Substitutions in a minibinder against the ribosome assembly RNA-binding protein YhbY

The target was the ribosome assembly RNA-binding protein YhbY from an Acidobacteriota bacterium.

Target sequence: MTLKKLNSKQRRILKQMSHHLKPLMQMGKDGASPAFIQELLEQLEHHELLKVRILNNCEWEKEAIEQILRDAEITLVQKVGHILTVYKESEEAPVINLPE

Starting minibinder sequence: NPELQRAYAEYSDEGVRLLERLIASGLSEEEIAREREIHVREAEAAVERRFGRRAGIVMRRVLRFYLRLMLRLARAQ

Predicted starting complex, target first:
């Protein structure tokens, strides 16, 4: 199924929840490779909301990274500098409740 | 878990080979999508039996992503 877009309220809530988080994963020279996305999907099923640090040796363009996230149905909540905040609801153990 | 990572790789490789055969056979987009989903669900079930429910969910999500990516790349040539 296609990725459902978050409304402005939901996005704001996720941004607020993420404020204190430290990056959990790092994207290096291989960028958003299939191996990276596999690990990201594992972490998202556990955490739902997390930060990824894009390292200086990553030369992938923003648009390419965003397309890969869309392919994986991962929501990009925001990008601040080299930090991506990403979200995907856990199927087995959801803990983040987003209002309609 | 090295065994789980090997399973991810094996089902992904098998899925790509399946996708290549389906495209070469001239099947419709709908037929290709059906065959992809069958493979995805079989992989999910097999992984769930060996590694548990969470691993099965992740397998399904990873495999759907990988096959969607591979199809998009194949179409872009």
């Amino acid at each position: 199924m296609t990725l459902k877009k978050l409304n402005s309220k939901q996005r704001r809530i996720l941004k607020q929840m993420s404020h204190h988080l430290k990056p959990l994963m790092q994207m290096g020279k291989d960028g958003a490779s299939p191996a990276f996305i596999q690990e990201l999907l594992e972490q998202l099923e556990h955490h739902e909301l997390l930060k990824v640090r894009i390292l200086n040796n990553c030369e992938w363009e923003k648009e390419a990274i965003e397309q890969i996230l869309r392919d994986a149905e991962i929501t990009l909540v925001q990008k601040v500098g080299h930090i991506l905040t990403v979200y995907k609801e856990s199927e087995e153990a959801p803990v983040i409740n987003l209002p309609e | 878990n090295p065994e789980l990572q090997r399973a991810y790789a094996e089902y992904s490789d098998e899925g790509v080979r399946l996708l290549e055969r389906l495209i070469a056979s001239g099947l419709s987009e709908e037929e290709i999508a059906r065959e992809r989903e069958i493979h995805v669900r079989e992989a999910e079930a097999a992984v769930e039996r060996r590694f548990g429910r969470r691993a099965g969910i992740v397998m399904r999500r990873v495999l759907r992503f990988y096959l969607r990516l591979m199809l998009r790349l194949a179409r872009a040539q």

All structures and binding outcomes described here were computed, and none was checked by experiment.

The first variant changed F to S at position 65, in the binder's third helix, where the ring lay against target residues P34, I37, I68, D71 and A72. The substitution was predicted to be damaging, and the starting design remained the current lead. The binder adopted a different pose, with its S65 hydrogen-bonded to the target's D71. A small polar side chain probably could not make up for a ring covering this mostly nonpolar patch.

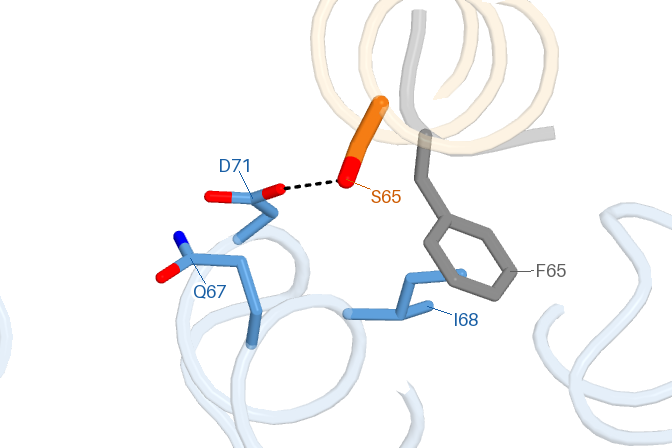
F to S at position 65 near target Q67, I68 and D71, with the earlier binder overlaid on the new pose and the old side chain in gray, the new one in orange and target residues in blue. Here and below, any dashes link polar atoms that lie close in one sampled model; the description keeps to bonds found in a majority of the models.

The next variant combined H to F at position 39 with E to R at position 42, both in the binder's second helix, where neither had a lasting contact with the target. Computed binding went up, and this became the current lead. The new side chains also stayed off the target, although binder I57 gained a contact with target E45. Any benefit was presumably indirect and could not be assigned to either substitution alone.

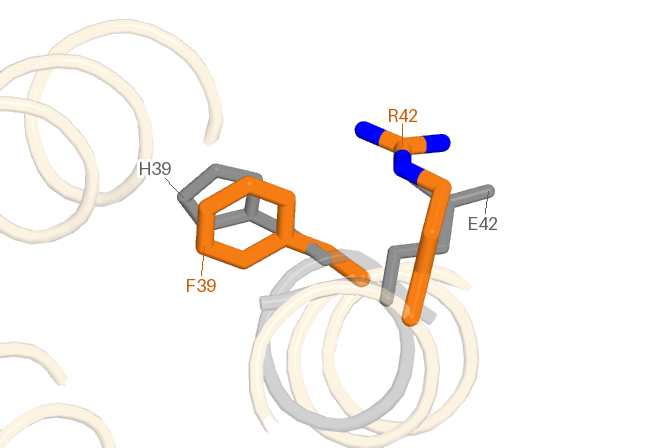
H to F at position 39 and E to R at position 42, with no target residue close enough to show.

Q to S at position 5 was then paired with V to A at position 58. In the binder's first helix, Q5 had hydrogen-bonded to target Q38 and E42, while V58 in the third helix rested against target E42 and E45. The pair was expected to reduce affinity sharply and was dropped. No reliable binding arrangement emerged. Both side chains had become shorter, so lost reach, lost packing or both could have been responsible.

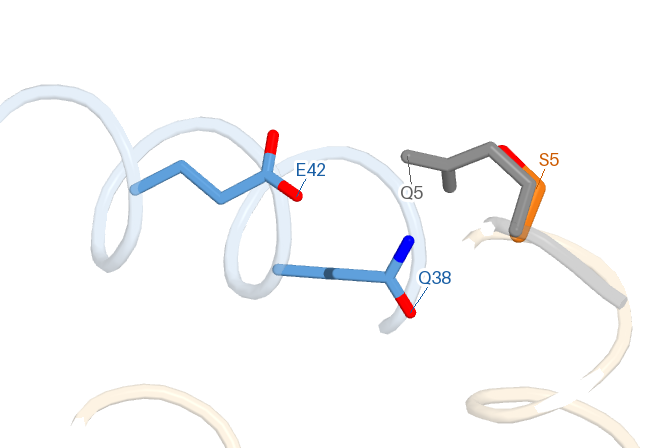
Q to S at position 5, overlaid on the lead's pose, with target Q38 and E42.

V to I at position 58 enlarged the side chain lying against target E42 and E45. This was predicted to be tolerated, with no clear gain, so the lead kept valine. Isoleucine touched the same glutamates, while binder I57 lost its contact with target E45. The site appeared to have room for an extra carbon without rewarding it.

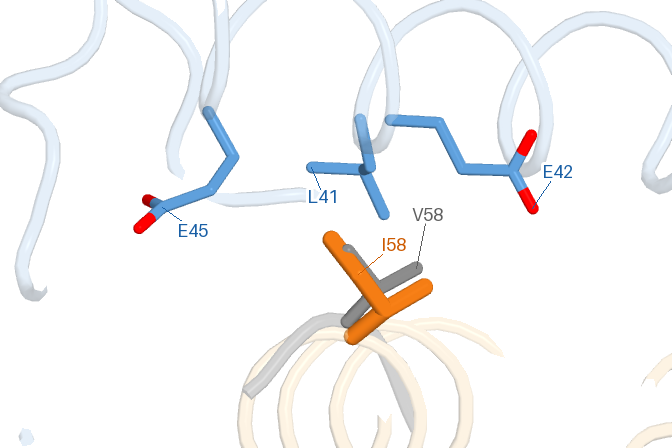
V to I at position 58, with target L41, E42 and E45.

Another variant substituted F to E at position 65, whose ring in the current lead contacted target I37, I68, D71 and A72. The modelled interaction became much weaker, and phenylalanine stayed. The binder could not be placed with confidence. Glutamate would have brought a negative charge onto nonpolar surface and close to the target's D71, both likely to be unfavorable.

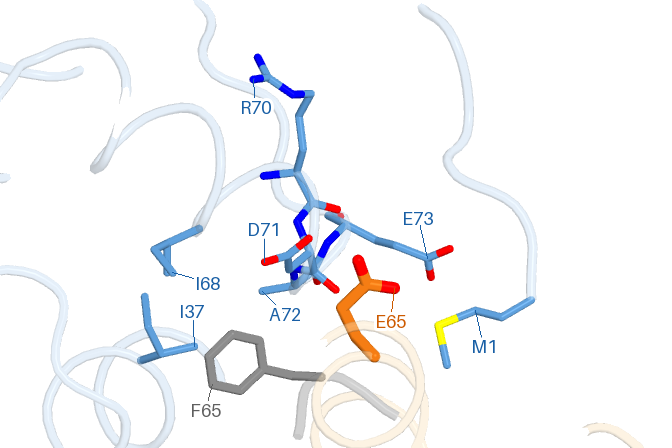
F to E at position 65, overlaid on the lead's pose, with target residues including I37, I68, D71 and A72.

V to H at position 62 altered a third-helix residue that sat against target Q38. It was expected to hurt binding severely and was not retained. The prediction gave no dependable pose from which to read contacts. A plausible explanation was that the larger, more polar ring did not fit the space that valine occupied.

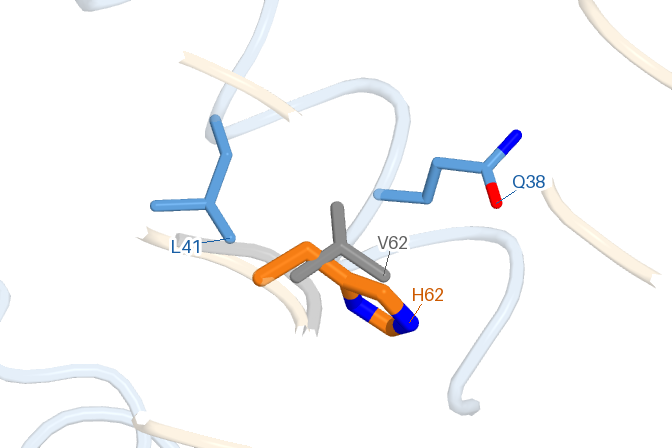
V to H at position 62, overlaid on the lead's pose, with target Q38 and L41.

Next came R to K at position 61, also in the third helix. The arginine had touched target L41, K88 and E91, formed salt bridges with E45 and E91, and hydrogen-bonded to the backbone of E89, with its charge close to that of target K88. The substitution was predicted to be advantageous and joined the current lead. Lysine kept only the salt bridge to target E45 and the contact with K88. The close approach of like charges was gone, which may have outweighed the lost interactions.

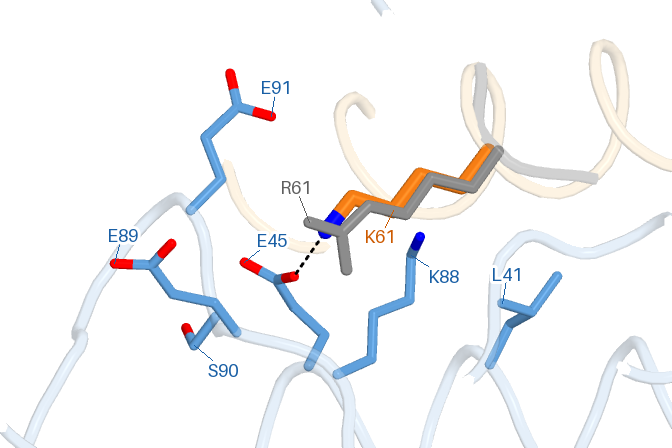
R to K at position 61, with target L41, E45 and K88 through E91.

R to K at position 54 was tested together with K to I at position 61. Binder R54 had lain against target E45 and H46 and hydrogen-bonded to H46, while binder K61 paired with E45 and touched K88. Computed binding went down steeply, leaving the lead unchanged. The new K54 only grazed target H46 and E92, I61 rested against L41 and E91, and binder V58 lost contact with E45. Losing both the hydrogen bond and the salt bridge probably mattered, but their shares could not be separated.

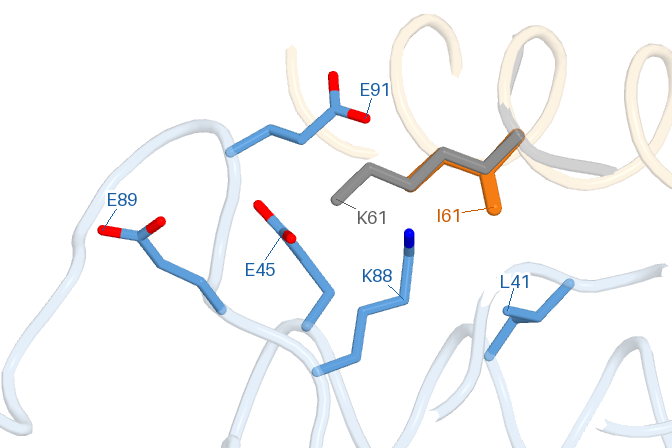
K to I at position 61, with target L41, E45, K88, E89 and E91.

I to H at position 57 replaced a third-helix side chain nestled against the target's loop residues E91 and E92. This was predicted to be highly damaging, so isoleucine was kept. No credible pose was obtained. Although its neighbors were acidic, isoleucine may have been fitting against their carbon stems in a way that a flat, polar ring could not.

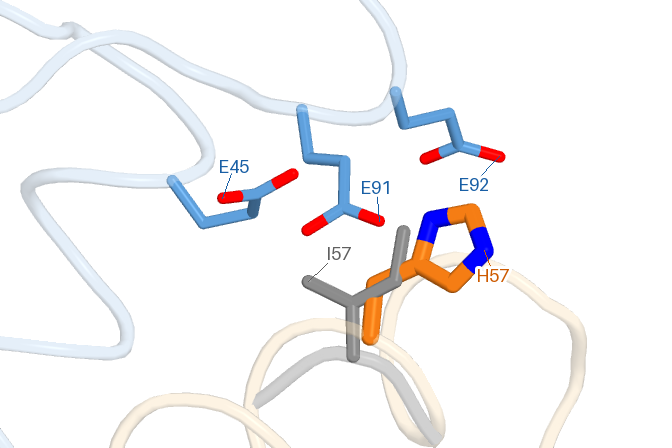
I to H at position 57, overlaid on the lead's pose, with target E45, E91 and E92.

F to K at position 65 put a positive charge where the ring had met target P34, I37, I68, D71 and A72. The variant was expected to reduce affinity greatly and was discarded. Its placement on the target was uncertain. With serine, glutamate and lysine all disfavored, the patch seemed to need nonpolar coverage more than a partner for the target's D71.

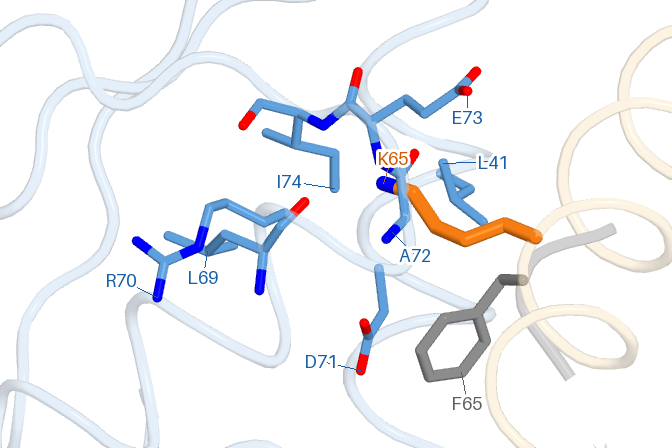
F to K at position 65, overlaid on the lead's pose, with target residues including L41, D71, A72 and E73.

In the first helix, L to I at position 4 changed a residue that only brushed target E42. The modelled interaction was about as strong as before, and the lead stood. Isoleucine made no persistent target contact, though binder K61 picked up one with target E91. This peripheral position apparently contributed little with either side chain.

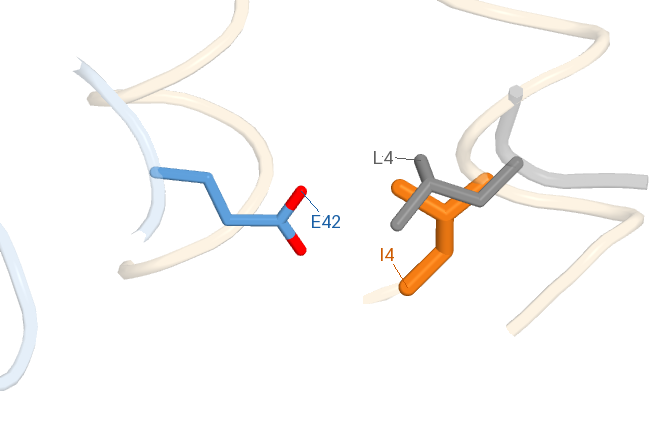
L to I at position 4, with target E42.

Y to F at position 66 was combined with L to R at position 69, both in the third helix. Binder Y66 had contacted target P34, and binder L69 lightly touched I68 and D71. Together they were expected to hurt binding, and neither was adopted. F66 reached target P34 and Q38, R69 touched I68 and formed a salt bridge with D71, and binder V58 gained L41. However, binder Q5 lost its hydrogen bond to target Q38, and binder F65 lost P34. The added contacts may not have repaid the disturbance to existing ones.

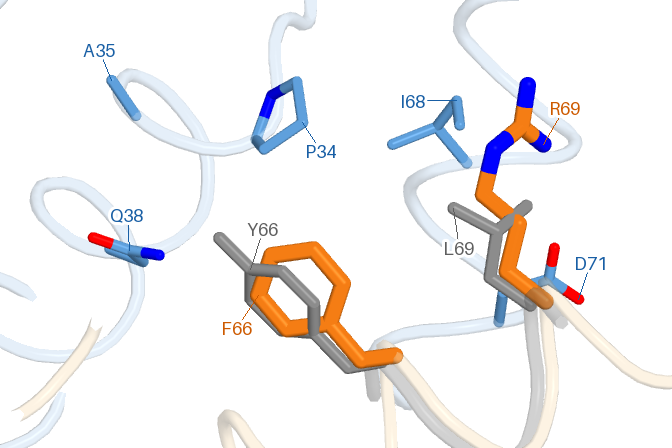
Y to F at position 66 and L to R at position 69, with target P34, A35, Q38, I68 and D71.

The following variant carried R to Y at position 60 and R to Y at position 72. These third-helix arginines had formed salt bridges with target E91 and D71, respectively, and R72 also touched Q67. The modelled interaction weakened drastically, so both arginines stayed. The binder took a different pose in which neither tyrosine held a target contact. The charge pairs may have helped orient the helix, although neither was tested alone.

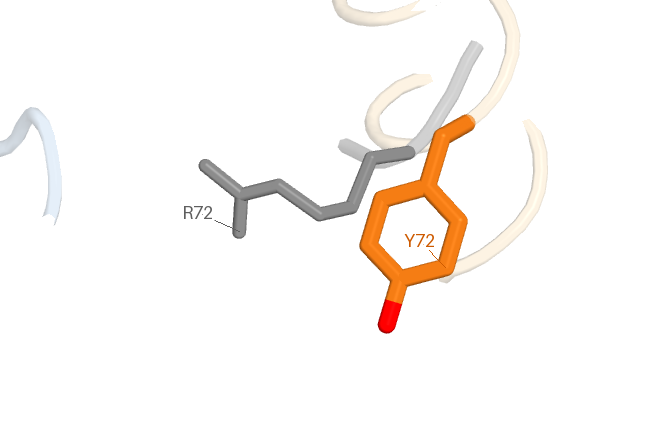
R to Y at position 72, with the earlier binder overlaid on the new pose and no target residue close enough to show.

R to F at position 36 changed a second-helix residue that had no stable contact with the target. It was expected to enhance affinity substantially, and the variant became the current lead. Phenylalanine did not engage the target either, so the contacts offered no explanation. An effect on the binder's own helix packing was possible but was not demonstrated.

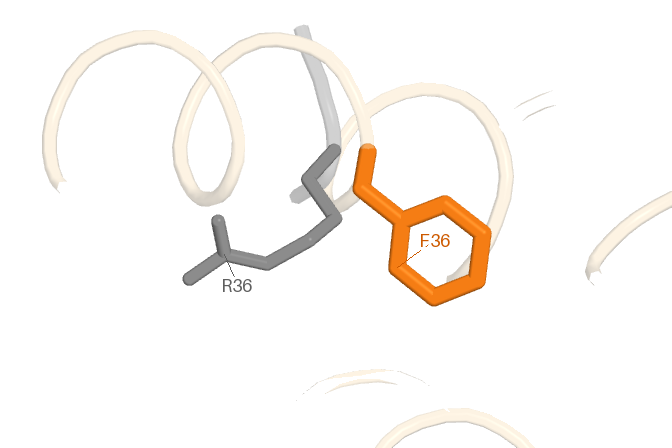
R to F at position 36, with no target residue close enough to show.

R to M at position 53 removed the charge from a third-helix residue that formed a salt bridge with target E91. Computed binding was essentially unchanged, and the lead kept arginine. Methionine made only glancing contact with target E92. The salt bridge seemed dispensable, perhaps because binder R60 also paired with E91 in the lead.

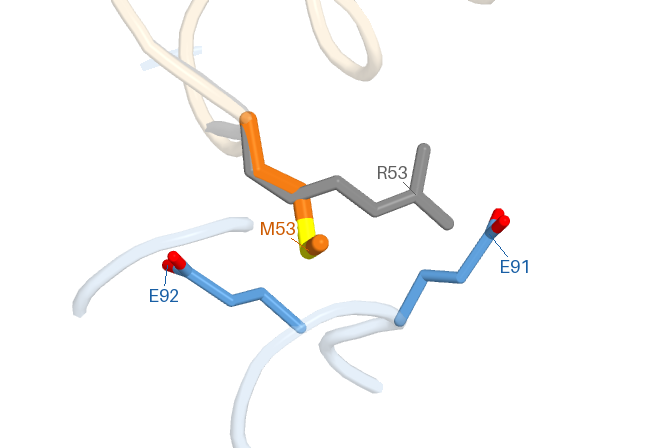
R to M at position 53, with target E91 and E92.

R to Q at position 53 exchanged that same partner of target E91 for a neutral polar residue. This was predicted to be tolerated but offered no reason to change the lead. Like methionine, glutamine just skimmed target E92. Similar results with charged, nonpolar and neutral polar side chains suggested that the position was permissive.

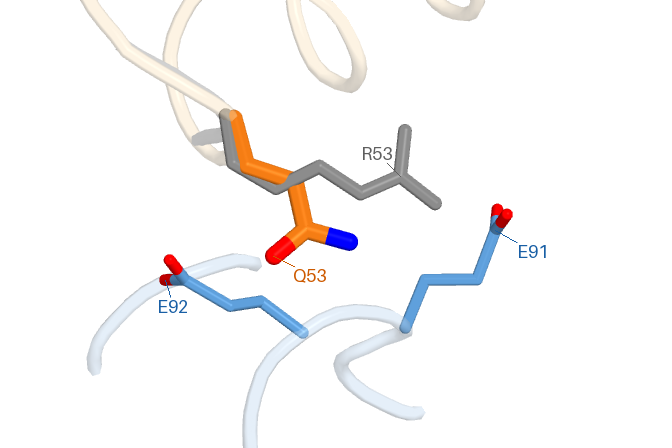
R to Q at position 53, with target E91 and E92.

R to G at position 60 was accompanied by F to L at position 65. The arginine had paired with target E91, and the ring had covered target P34, I37, I68, D71 and A72. Computed binding fell a long way, and the variant was set aside. The pose shifted, with G60 off the target and L65 touching only D71 and A72. Binder S12 and V62 gained contact with target P34, and S12 hydrogen-bonded to Q38, but hydrogen bonds were lost from binder Q5 to target Q38 and E42 and from binder R54 to target H46. Reduced nonpolar coverage, the missing salt bridge and glycine's tendency to destabilize helices could each have contributed.

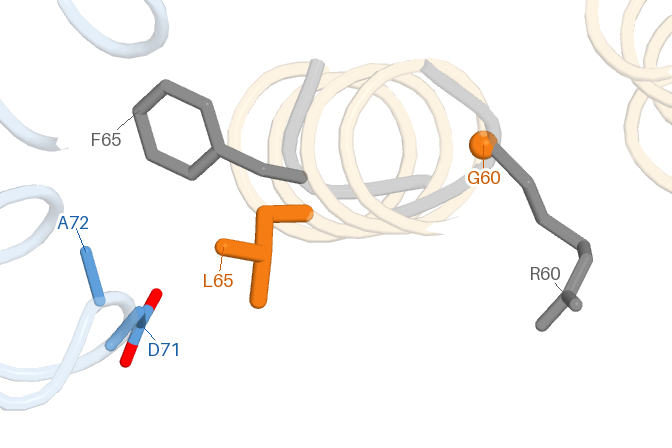
F to L at position 65 and R to G at position 60, with the earlier binder overlaid on the new pose and target D71 and A72.

F to L at position 65 was also paired with L to K at position 69. The ring had spanned target P34, I37, I68, D71 and A72, while binder L69 had slight contact with I68 and D71. The combination was predicted to be damaging and did not replace the lead. L65 again reached only target D71 and A72, and K69 touched D71. Binder Y8 gained a hydrogen bond to target E42 and binder V58 gained L41, but binder Q5 lost its hydrogen bonds and binder R54 lost its salt bridge to E92. Leucine's smaller footprint was a likely factor in both variants that carried it, though it was never isolated.

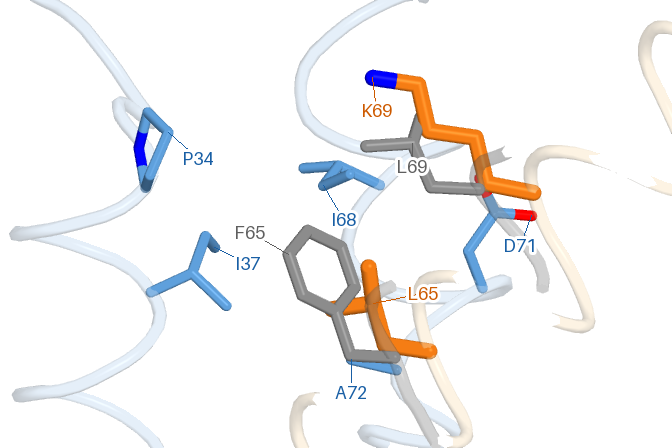
F to L at position 65 and L to K at position 69, with target P34, I37, I68, D71 and A72.

The best design overall carried R to F at position 36, H to F at position 39, E to R at position 42 and R to K at position 61. Its interface was modelled with confidence, and it was predicted to bind much more strongly than the starting design.

Final minibinder sequence: NPELQRAYAEYSDEGVRLLERLIASGLSEEEIAREFEIFVRRAEAAVERRFGRRAGIVMRKVLRFYLRLMLRLARAQ

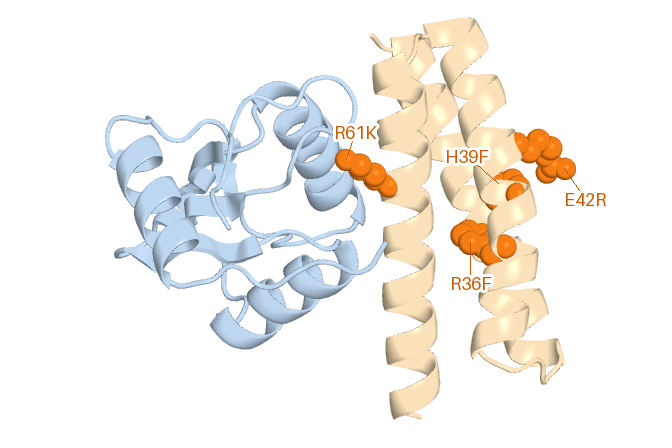
The final complex, with the target in pale blue, the binder in pale orange and side chains that differ from the start as orange spheres.

Taken together, the predictions favored a third helix that combined nonpolar packing with positive charges facing the target's acidic residues. The clearest preference was for phenylalanine at binder position 65, over target P34, I37, I68, D71 and A72. Aliphatic side chains suited binder positions 57, 58 and 62: isoleucine against target E45, E91 and E92, valine or isoleucine against E42 and E45, and valine against Q38. At binder position 61, lysine was favored over arginine, pairing with target E45 beside K88.

Around this core, the favored design kept binder R54 on target H46 and E92, R60 on E91, R72 on D71, Y66 on P34, and Q5 hydrogen-bonded to Q38 and E42, although these were changed only in combinations. Binder Y8, against target Q38 and E42, and binder R68, against D71 and E73, also contributed contacts but were never varied. Binder positions 4 and 53 accepted the alternatives tried. Away from the interface, the predictions favored phenylalanine at binder position 36 and the pairing of F39 with R42, for reasons the contacts left open. They argued against polar or charged residues at binder position 65, histidine at 57 or 62, and paired substitutions that stripped away the surrounding salt bridges and hydrogen bonds.